The target was the large ribosomal subunit protein mL53 from Octopus, possibly a single domain of it: MAVTPVHITKQVIKRLSKVNLRPVKRIAFTFNPFVGDVISLRECLFHLNSRKILGTNPKVTMKVDVKSNLCDPVMEVNYNDDTTTLYKTKNLTSLEIIDNFLQNLDSKAVVEESPILTKKSKKRH
The starting binder was a nanobody, numbered here sequentially along its chain: QVQLQESGGGLVAAGGSLRLSCAASGNSIRTLDVGWYRQAPGKERELVASIFTNGIIAYADSVKGRFTISRDNAKNTVYLAMASLKPEDTAVYYCAAAPGYGPLSGPKSRGFKVYWGQGTQVTVSS

The two are predicted to dock like this:
């Protein structure tokens, strides 16, 4: 099944409507902007750097590292808890990237809101 | 269908300044990601500055703090202001443009294409 670019864009916008970047320290985008296989990275760069979304965390750092030659396009998210997620975006749609990013944000938000001493769930598994 | 015309190159002494222009026709620069490349003899083409449709700007480390890219939508022109020029900045400078992403740009297609200008020579004498 083919998902059209218009449908992906509308779904990404919908998913990001409630996003809060508070758990995020930095997002870095590394790519050559003048090759064709970076479309999903460019979409993520555009959507995540909107005024509304950046306003959810004035301290977040957005870094763009443009490359002159062929390179794998990468979006790297560093969180305030010093963990890092790397998206190798070449074969992912922007929707796939954003869905995973939002799952990670939800996980980080729950951990930050819970007192450390209470522990979230049983770890035994 | 997008045509790019560079201008502003020339010979300048080290420490001097130049401003390059990239005039676009056939499409609005508001819908384009635009970059400046340079190529010195015997070297690979290097991307030194870019400006994206959403206004984000990126520079290569070698020019950061000395070069400034900007956009004038009314003149449909992108500029590269170069200050504190060094002999190693000597190169042919090329403007490149590609369709940028944005909700108002419509659906992206597999017809992605990079448009290039003809280049303008910058020579920095020591």
């Amino acid at each position: 099944m083919a998902v059209t670019p218009v449908h992906i864009t509308k779904q990404v916008i919908k998913r990001l409507s409630k996003v809060n970047l508070r758990p995020v320290k930095r997002i870095a985008f590394t790519f050559n902007p003048f090759v064709g296989d970076v479309i999903s990275l460019r979409e993520c760069l555009f959507h995540l750097n909107s005024r509304k979304i950046l306003g959810t965390n004035p301290k977040v750092t957005m870094k763009v590292d443009v490359k002159s030659n062929l390179c794998d396009p990468v979006m790297e998210v560093n969180y305030n808890d010093d963990t890092t997620t790397l998206y190798k975006t070449k074969n992912l749609t922007s929707l796939e990237i954003i869905d995973n990013f939002l799952q990670n944000l939800d996980s980080k938000a729950v951990v930050e809101e819970s007192p450390i001493l209470t522990k979230k769930s049983k770890k035994r598994h | 269908q997008v045509q790019l015309q560079e201008s502003g190159g020339g010979l300048v002494a080290a420490g001097g300044s130049l401003r390059l222009s990239c005039a676009a026709s056939g499409n609005s620069i508001r819908t384009l990601d635009v970059g400046w490349y340079r190529q010195a003899p015997g070297k690979e083409r290097e991307l030194v500055a870019s400006i994206f449709t959403n206004g984000i700007i990126a520079y290569a480390d070698s020019v950061k703090g000395r070069f400034t890219i900007s956009r004038d939508n009314a003149k449909n022109t992108v500029y590269l202001a170069m200050a504190s020029l060094k002999p190693e900045d000597t190169a042919v400078y090329y403007c490149a443009a590609a369709p940028g992403y944005g909700p108002l740009s419509g659906p992206k297609s597999r017809g992605f294409k990079v448009y290039w200008g003809q280049g303008t020579q910058v020579t920095v004498s020591s």
The structures and the effect of every replacement were computed from modelled interfaces, and nothing was measured by experiment.

The first variant carried two replacements in the starting design, which served as the reference: N54->G in the second binding loop (CDR2) and A98->L in the third (CDR3). In the reference, N54 rested against target F46, on a helix, and A98 sat against target F34, in a loop. When N54->G and A98->L were introduced together, the modelled complex with the target was much weaker. The model offered no dependable placement for either new residue, so their contacts could not be read. Glycine has no side chain with which to cover F46, and leucine is much bulkier than alanine, but the pair could not be separated. The reference was unchanged.

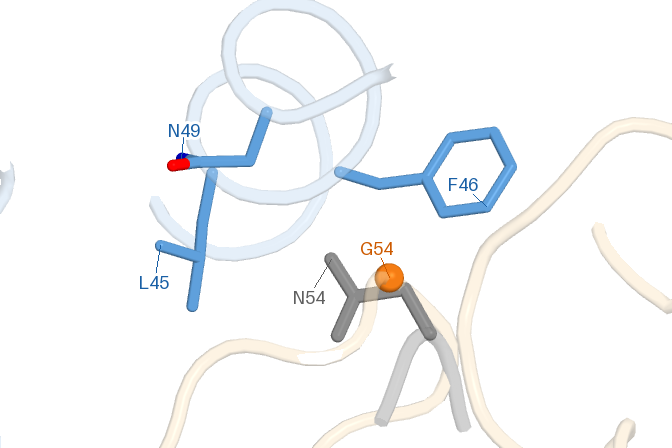
Close-up of N54->G near target residues L45, F46 and N49, with the old side chain in gray, the new one in orange and the target's residues in blue. Only one of the repeated predictions is pictured each time, with dashes for its possible hydrogen bonds; the text goes by what most predictions agree on, which may be fewer bonds.

The next variant tested I57->L, also in CDR2. I57 had no steady contact with the target. Owing to I57->L, the complex was predicted to stay essentially as it was. L57 made no steady contact either, which fits the result: one greasy side chain replaced another of similar size at a position that did not engage the target. The replacement was not carried forward.

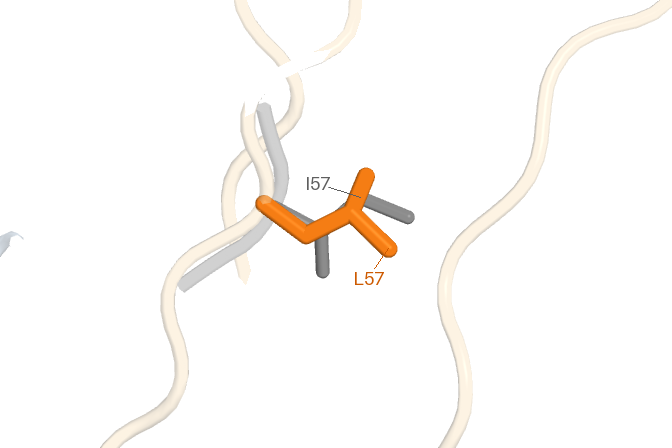
Close-up of I57->L, where no target residue is close enough to be drawn.

In CDR3, G102->H exchanged a residue with no side chain for one with an aromatic, polar ring. G102 had only grazed target F46. The predicted outcome of G102->H was a gain in binding to the target. The modelled contacts did not account for it, since H102 settled into no steady contact and even the slight touch on F46 was gone. The gain was therefore left unexplained. H102 was kept, and the design carrying it became the reference.

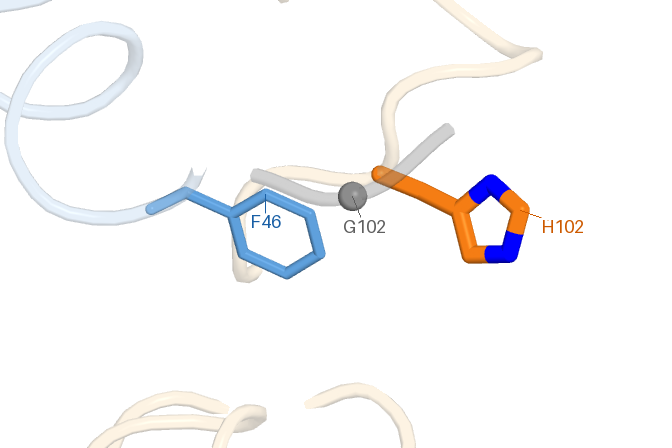
Close-up of G102->H beside target residue F46.

N54->L and F112->G were then combined. N54 in CDR2 still lay against target F46, while F112, late in CDR3, covered target F34, V35 and G36, a loop segment. With N54->L and F112->G in place, the reference was predicted to remain the better binder of the target, by a wide margin. Neither new residue could be placed with confidence. Removing the phenylalanine ring probably uncovered part of the loop, but this variant alone could not show how much of the loss came from L54. The reference stood.

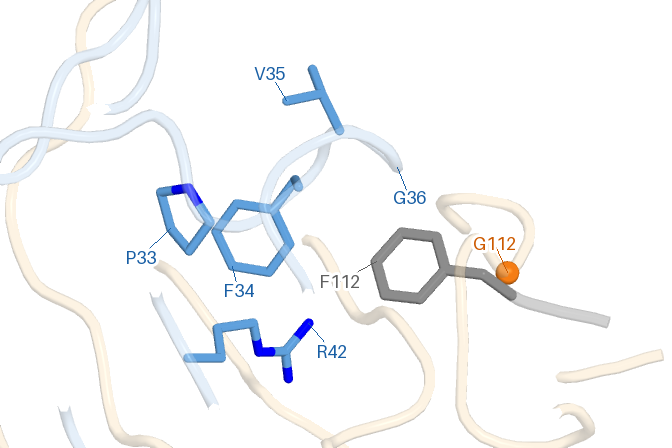
Close-up of F112->G near target residues P33, F34, V35, G36 and R42.

The following variant joined D33->K in the first binding loop (CDR1) to P103->I in CDR3. D33 formed a salt bridge with target R42, and P103 lay against target F46 and H47. When D33->K and P103->I were introduced, the modelled complex with the target was much weaker. The binder shifted in its pose, and neither K33 nor I103 kept a steady contact. Contacts were also lost elsewhere: L47 with target V66, F52 with F31 and N54 with F46. Lysine puts a positive charge where a negative one had paired with R42, so repulsion may have contributed, although the share due to I103 remained unknown. Neither replacement was kept.

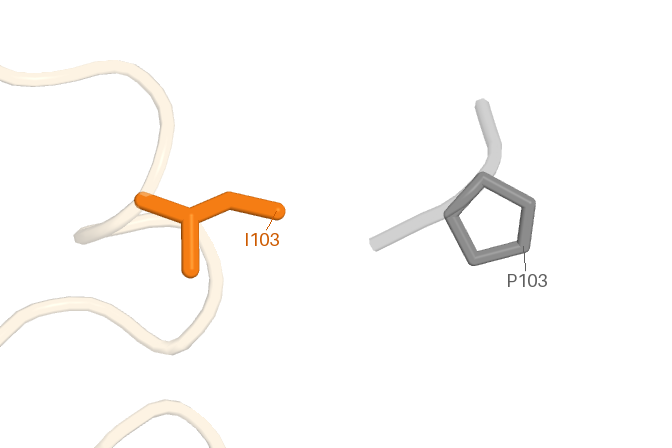
Close-up of P103->I, with the old binder laid onto the new pose and no target residue close enough to be drawn.

F112->G was next tested alone. The phenylalanine in the reference still covered target F34, V35 and G36. Owing to F112->G, the complex was predicted to weaken severely. The new residue had no reliable modelled position. With no other replacement present, the loss could be assigned to this position, and the likely reason is the missing aromatic surface over the loop. It also meant that the earlier pairing with N54->L said little about L54 itself. F112 stayed.

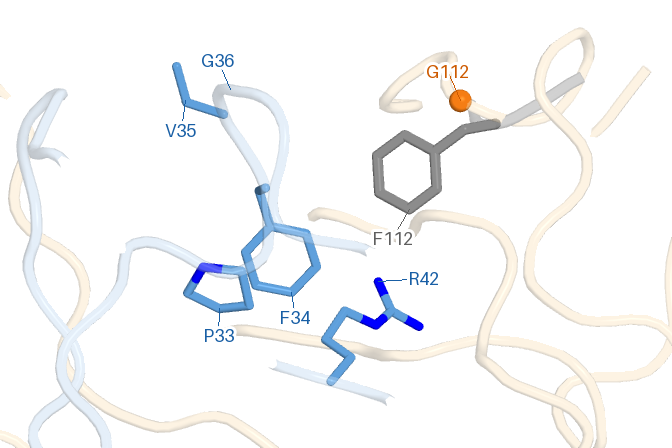
Close-up of F112->G, tested alone, near target residues P33, F34, V35, G36 and R42.

At the same position, F112->N put a small polar side chain in place of the aromatic ring that lay on target F34, V35 and G36. The predicted outcome of F112->N was a large loss of binding to the target. Again the model gave no trustworthy placement. Asparagine has a side chain, unlike glycine, but it is smaller than phenylalanine and not aromatic, so it probably could not replace the lost packing. The reference was retained.

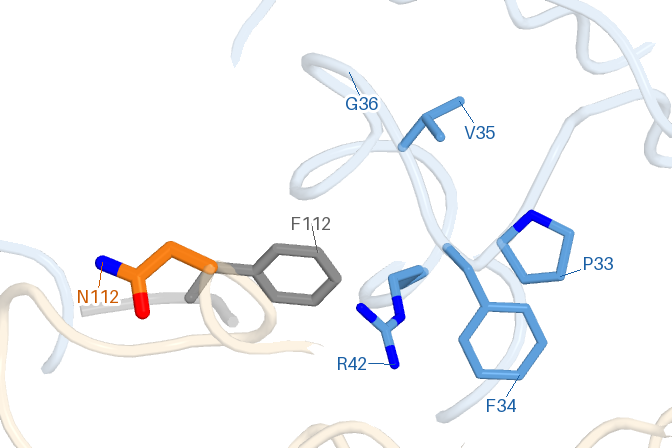
Close-up of F112->N near target residues P33, F34, V35, G36 and R42.

I56->L returned to CDR2, where I56 packed against target L45 and N49 on a helix. With I56->L in place, the reference was predicted to be matched as a binder of the target. L56 touched the same two residues. Isoleucine and leucine are similar in size and equally greasy, which probably explains why the exchange made so little difference. The reference kept its isoleucine.

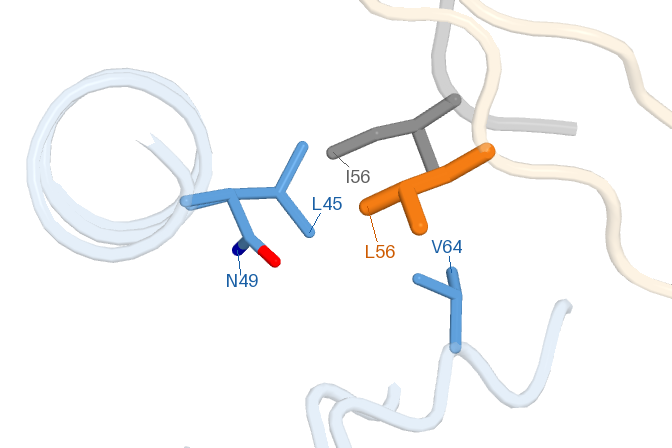
Close-up of I56->L near target residues L45, N49 and V64.

S50->G removed a small polar side chain at the start of CDR2. S50 made only slight contact with target P33, F34 and V66. When S50->G was introduced, the modelled complex with the target was much weaker. G50 could not be placed reliably, and the faint contacts of the old serine did not explain a loss of this size. Glycine makes a chain more flexible, so a less settled loop is one possible cause. S50 was left in place.

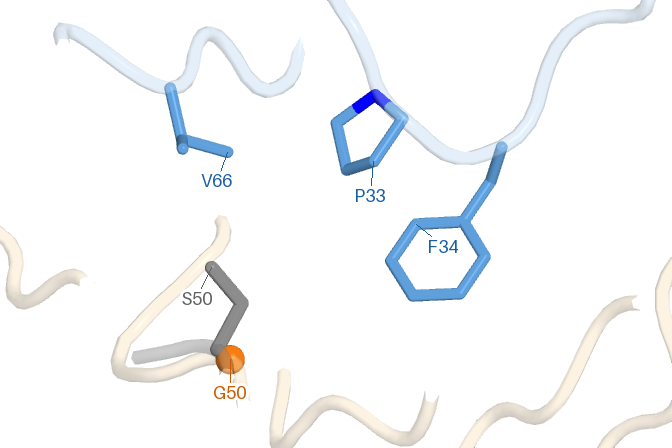
Close-up of S50->G near target residues P33, F34 and V66.

A58->L in CDR2 was paired with P99->E in CDR3. A58 packed on target V64 and V66, both in a strand, while the backbone of P99 formed a hydrogen bond to target R42. Owing to A58->L and P99->E, the complex was predicted to weaken severely. No dependable contacts could be modelled for L58 or E99. The larger leucine may have been too big for a spot that had held alanine, but the effect of E99 could not be separated from it. Neither replacement went forward.

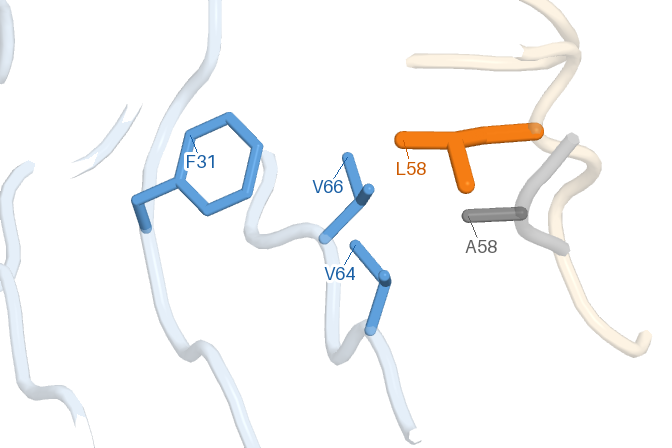
Close-up of A58->L near target residues F31, V64 and V66.

I57->L was tried again, this time with A98->R in CDR3. I57 still had no steady contact, and A98 lay against target F34. The predicted outcome of I57->L with A98->R was a gain in binding to the target. L57 remained out of contact, whereas the side chain of R98 formed hydrogen bonds to the backbone of target P33 and V35 and packed on F34 and R42. Because I57->L alone had changed nothing noticeable, albeit before H102 was present, the arginine was the likelier source. Its new hydrogen bonds may have outweighed its closeness to the like-charged R42. Both L57 and R98 were carried into the new reference.

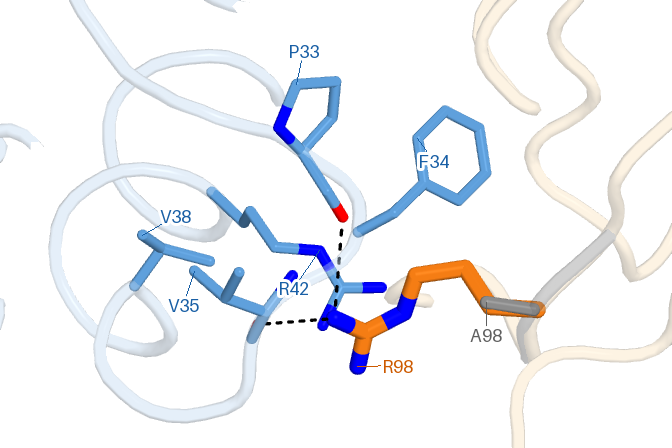
Close-up of A98->R near target residues P33, F34, V35, V38 and R42.

F52->Y altered CDR2 by adding a single hydroxyl group to an aromatic ring. F52 packed on target F31, P33 and L45. With F52->Y in place, the reference was predicted to remain the better binder of the target, again by a wide margin. Y52 had no confident modelled position. The added polar group probably suited these largely greasy surroundings poorly, even though the ring itself was retained. F52 was kept.

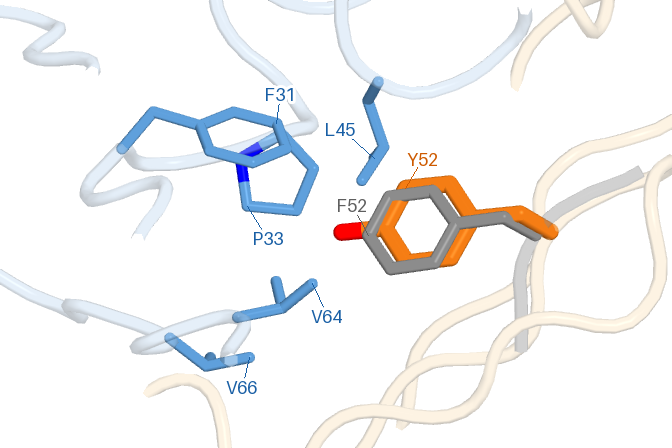
Close-up of F52->Y near target residues F31, P33, L45, V64 and V66.

A58->G took away the small side chain that packed on target V64 and V66. When A58->G was introduced, the modelled complex with the target was tighter. G58 only brushed the two valines, but neighboring residues gained contacts: Y59 formed backbone-to-backbone hydrogen bonds with V64 and V66, and F52 now packed on V64. I56 lost its contact with L45. The smaller residue may have let the binder's backbone settle closer to the target strand. G58 joined H102, L57 and R98 in the reference.

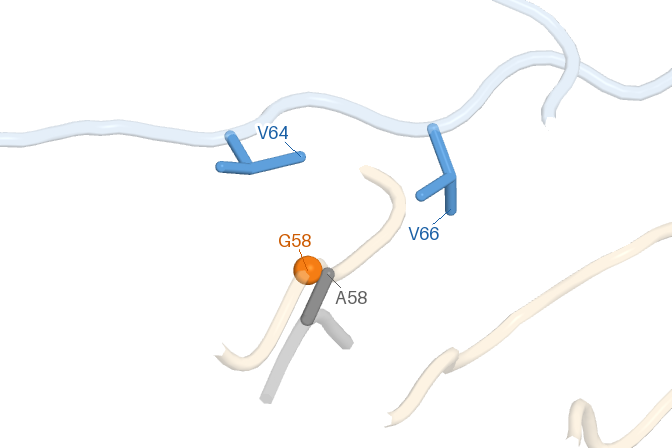
Close-up of A58->G near target residues V64 and V66.

A97->L and F112->D, both in CDR3, were then combined. A97 only grazed target F34, and F112 packed on target V35 and G36. Owing to A97->L and F112->D, the complex was predicted to weaken. L97 still made no more than slight contact with F34, while D112 had no steady contact at all. Loss of the aromatic packing is the likelier reason, because the smaller, charged aspartate did not replace it, but L97 was not tested separately. The reference did not change.

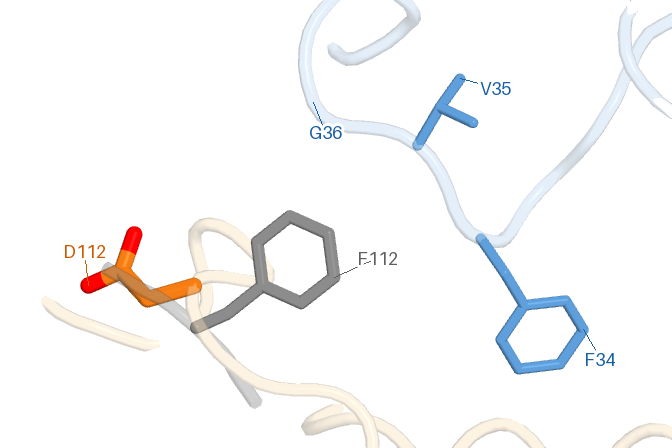
Close-up of F112->D near target residues F34, V35 and G36.

S50->D in CDR2 was combined with F112->R in CDR3. S50 slightly touched target P33, F34 and V66, and F112 covered V35 and G36. The predicted outcome of S50->D with F112->R was a large loss of binding to the target. Neither new side chain could be placed with confidence. Both replacements brought in a charge, and arginine, though long, lacks the aromatic ring of phenylalanine; how the loss divided between them was unresolved. Both original residues were retained.

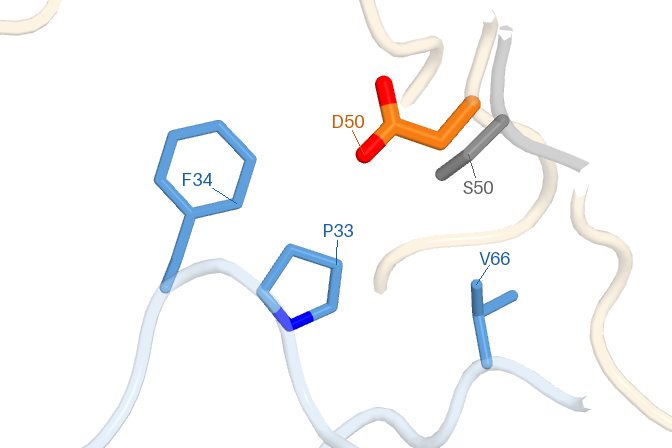
Close-up of S50->D near target residues P33, F34 and V66.

The best design overall therefore combined G102->H, I57->L, A98->R and A58->G, and it was predicted to bind far better than the starting design: QVQLQESGGGLVAAGGSLRLSCAASGNSIRTLDVGWYRQAPGKERELVASIFTNGILGYADSVKGRFTISRDNAKNTVYLAMASLKPEDTAVYYCAARPGYHPLSGPKSRGFKVYWGQGTQVTVSS

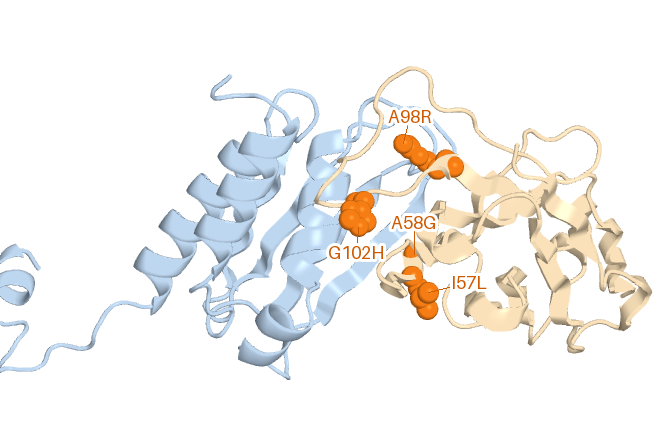
The whole final complex, with the target in pale blue, the binder in pale orange and the side chains that differ from the start as orange spheres.

For this target, the predictions favored a binder that covers the loop around F34 to G36 with an aromatic residue at position 112. Glycine and asparagine there were each predicted to be costly on their own, and aspartate and arginine appeared only in weaker combinations. Position 52 called for phenylalanine, since even tyrosine was predicted to weaken the complex greatly. Position 56 accepted either isoleucine or leucine against the helix.

Beside the target strand at V64 and V66, position 58 favored the smallest residue, glycine, which went with backbone hydrogen bonding by Y59. Leucine there is best avoided, though it was tested only alongside P99->E. Serine at position 50 should be kept: glycine alone was predicted to be harmful, for reasons the contacts did not show.

Near target R42, the evidence favored keeping the negative charge of D33, with the caution that its reversal was tested only together with P103->I. A positive charge was not excluded everywhere in this area, since R98 probably helped by bonding to the backbone of P33 and V35. N54 and P103, which lay against F46, are sensibly left alone, although neither was tested in isolation. Histidine at position 102 was favored without a visible cause, and position 57 appeared indifferent to an exchange of isoleucine for leucine.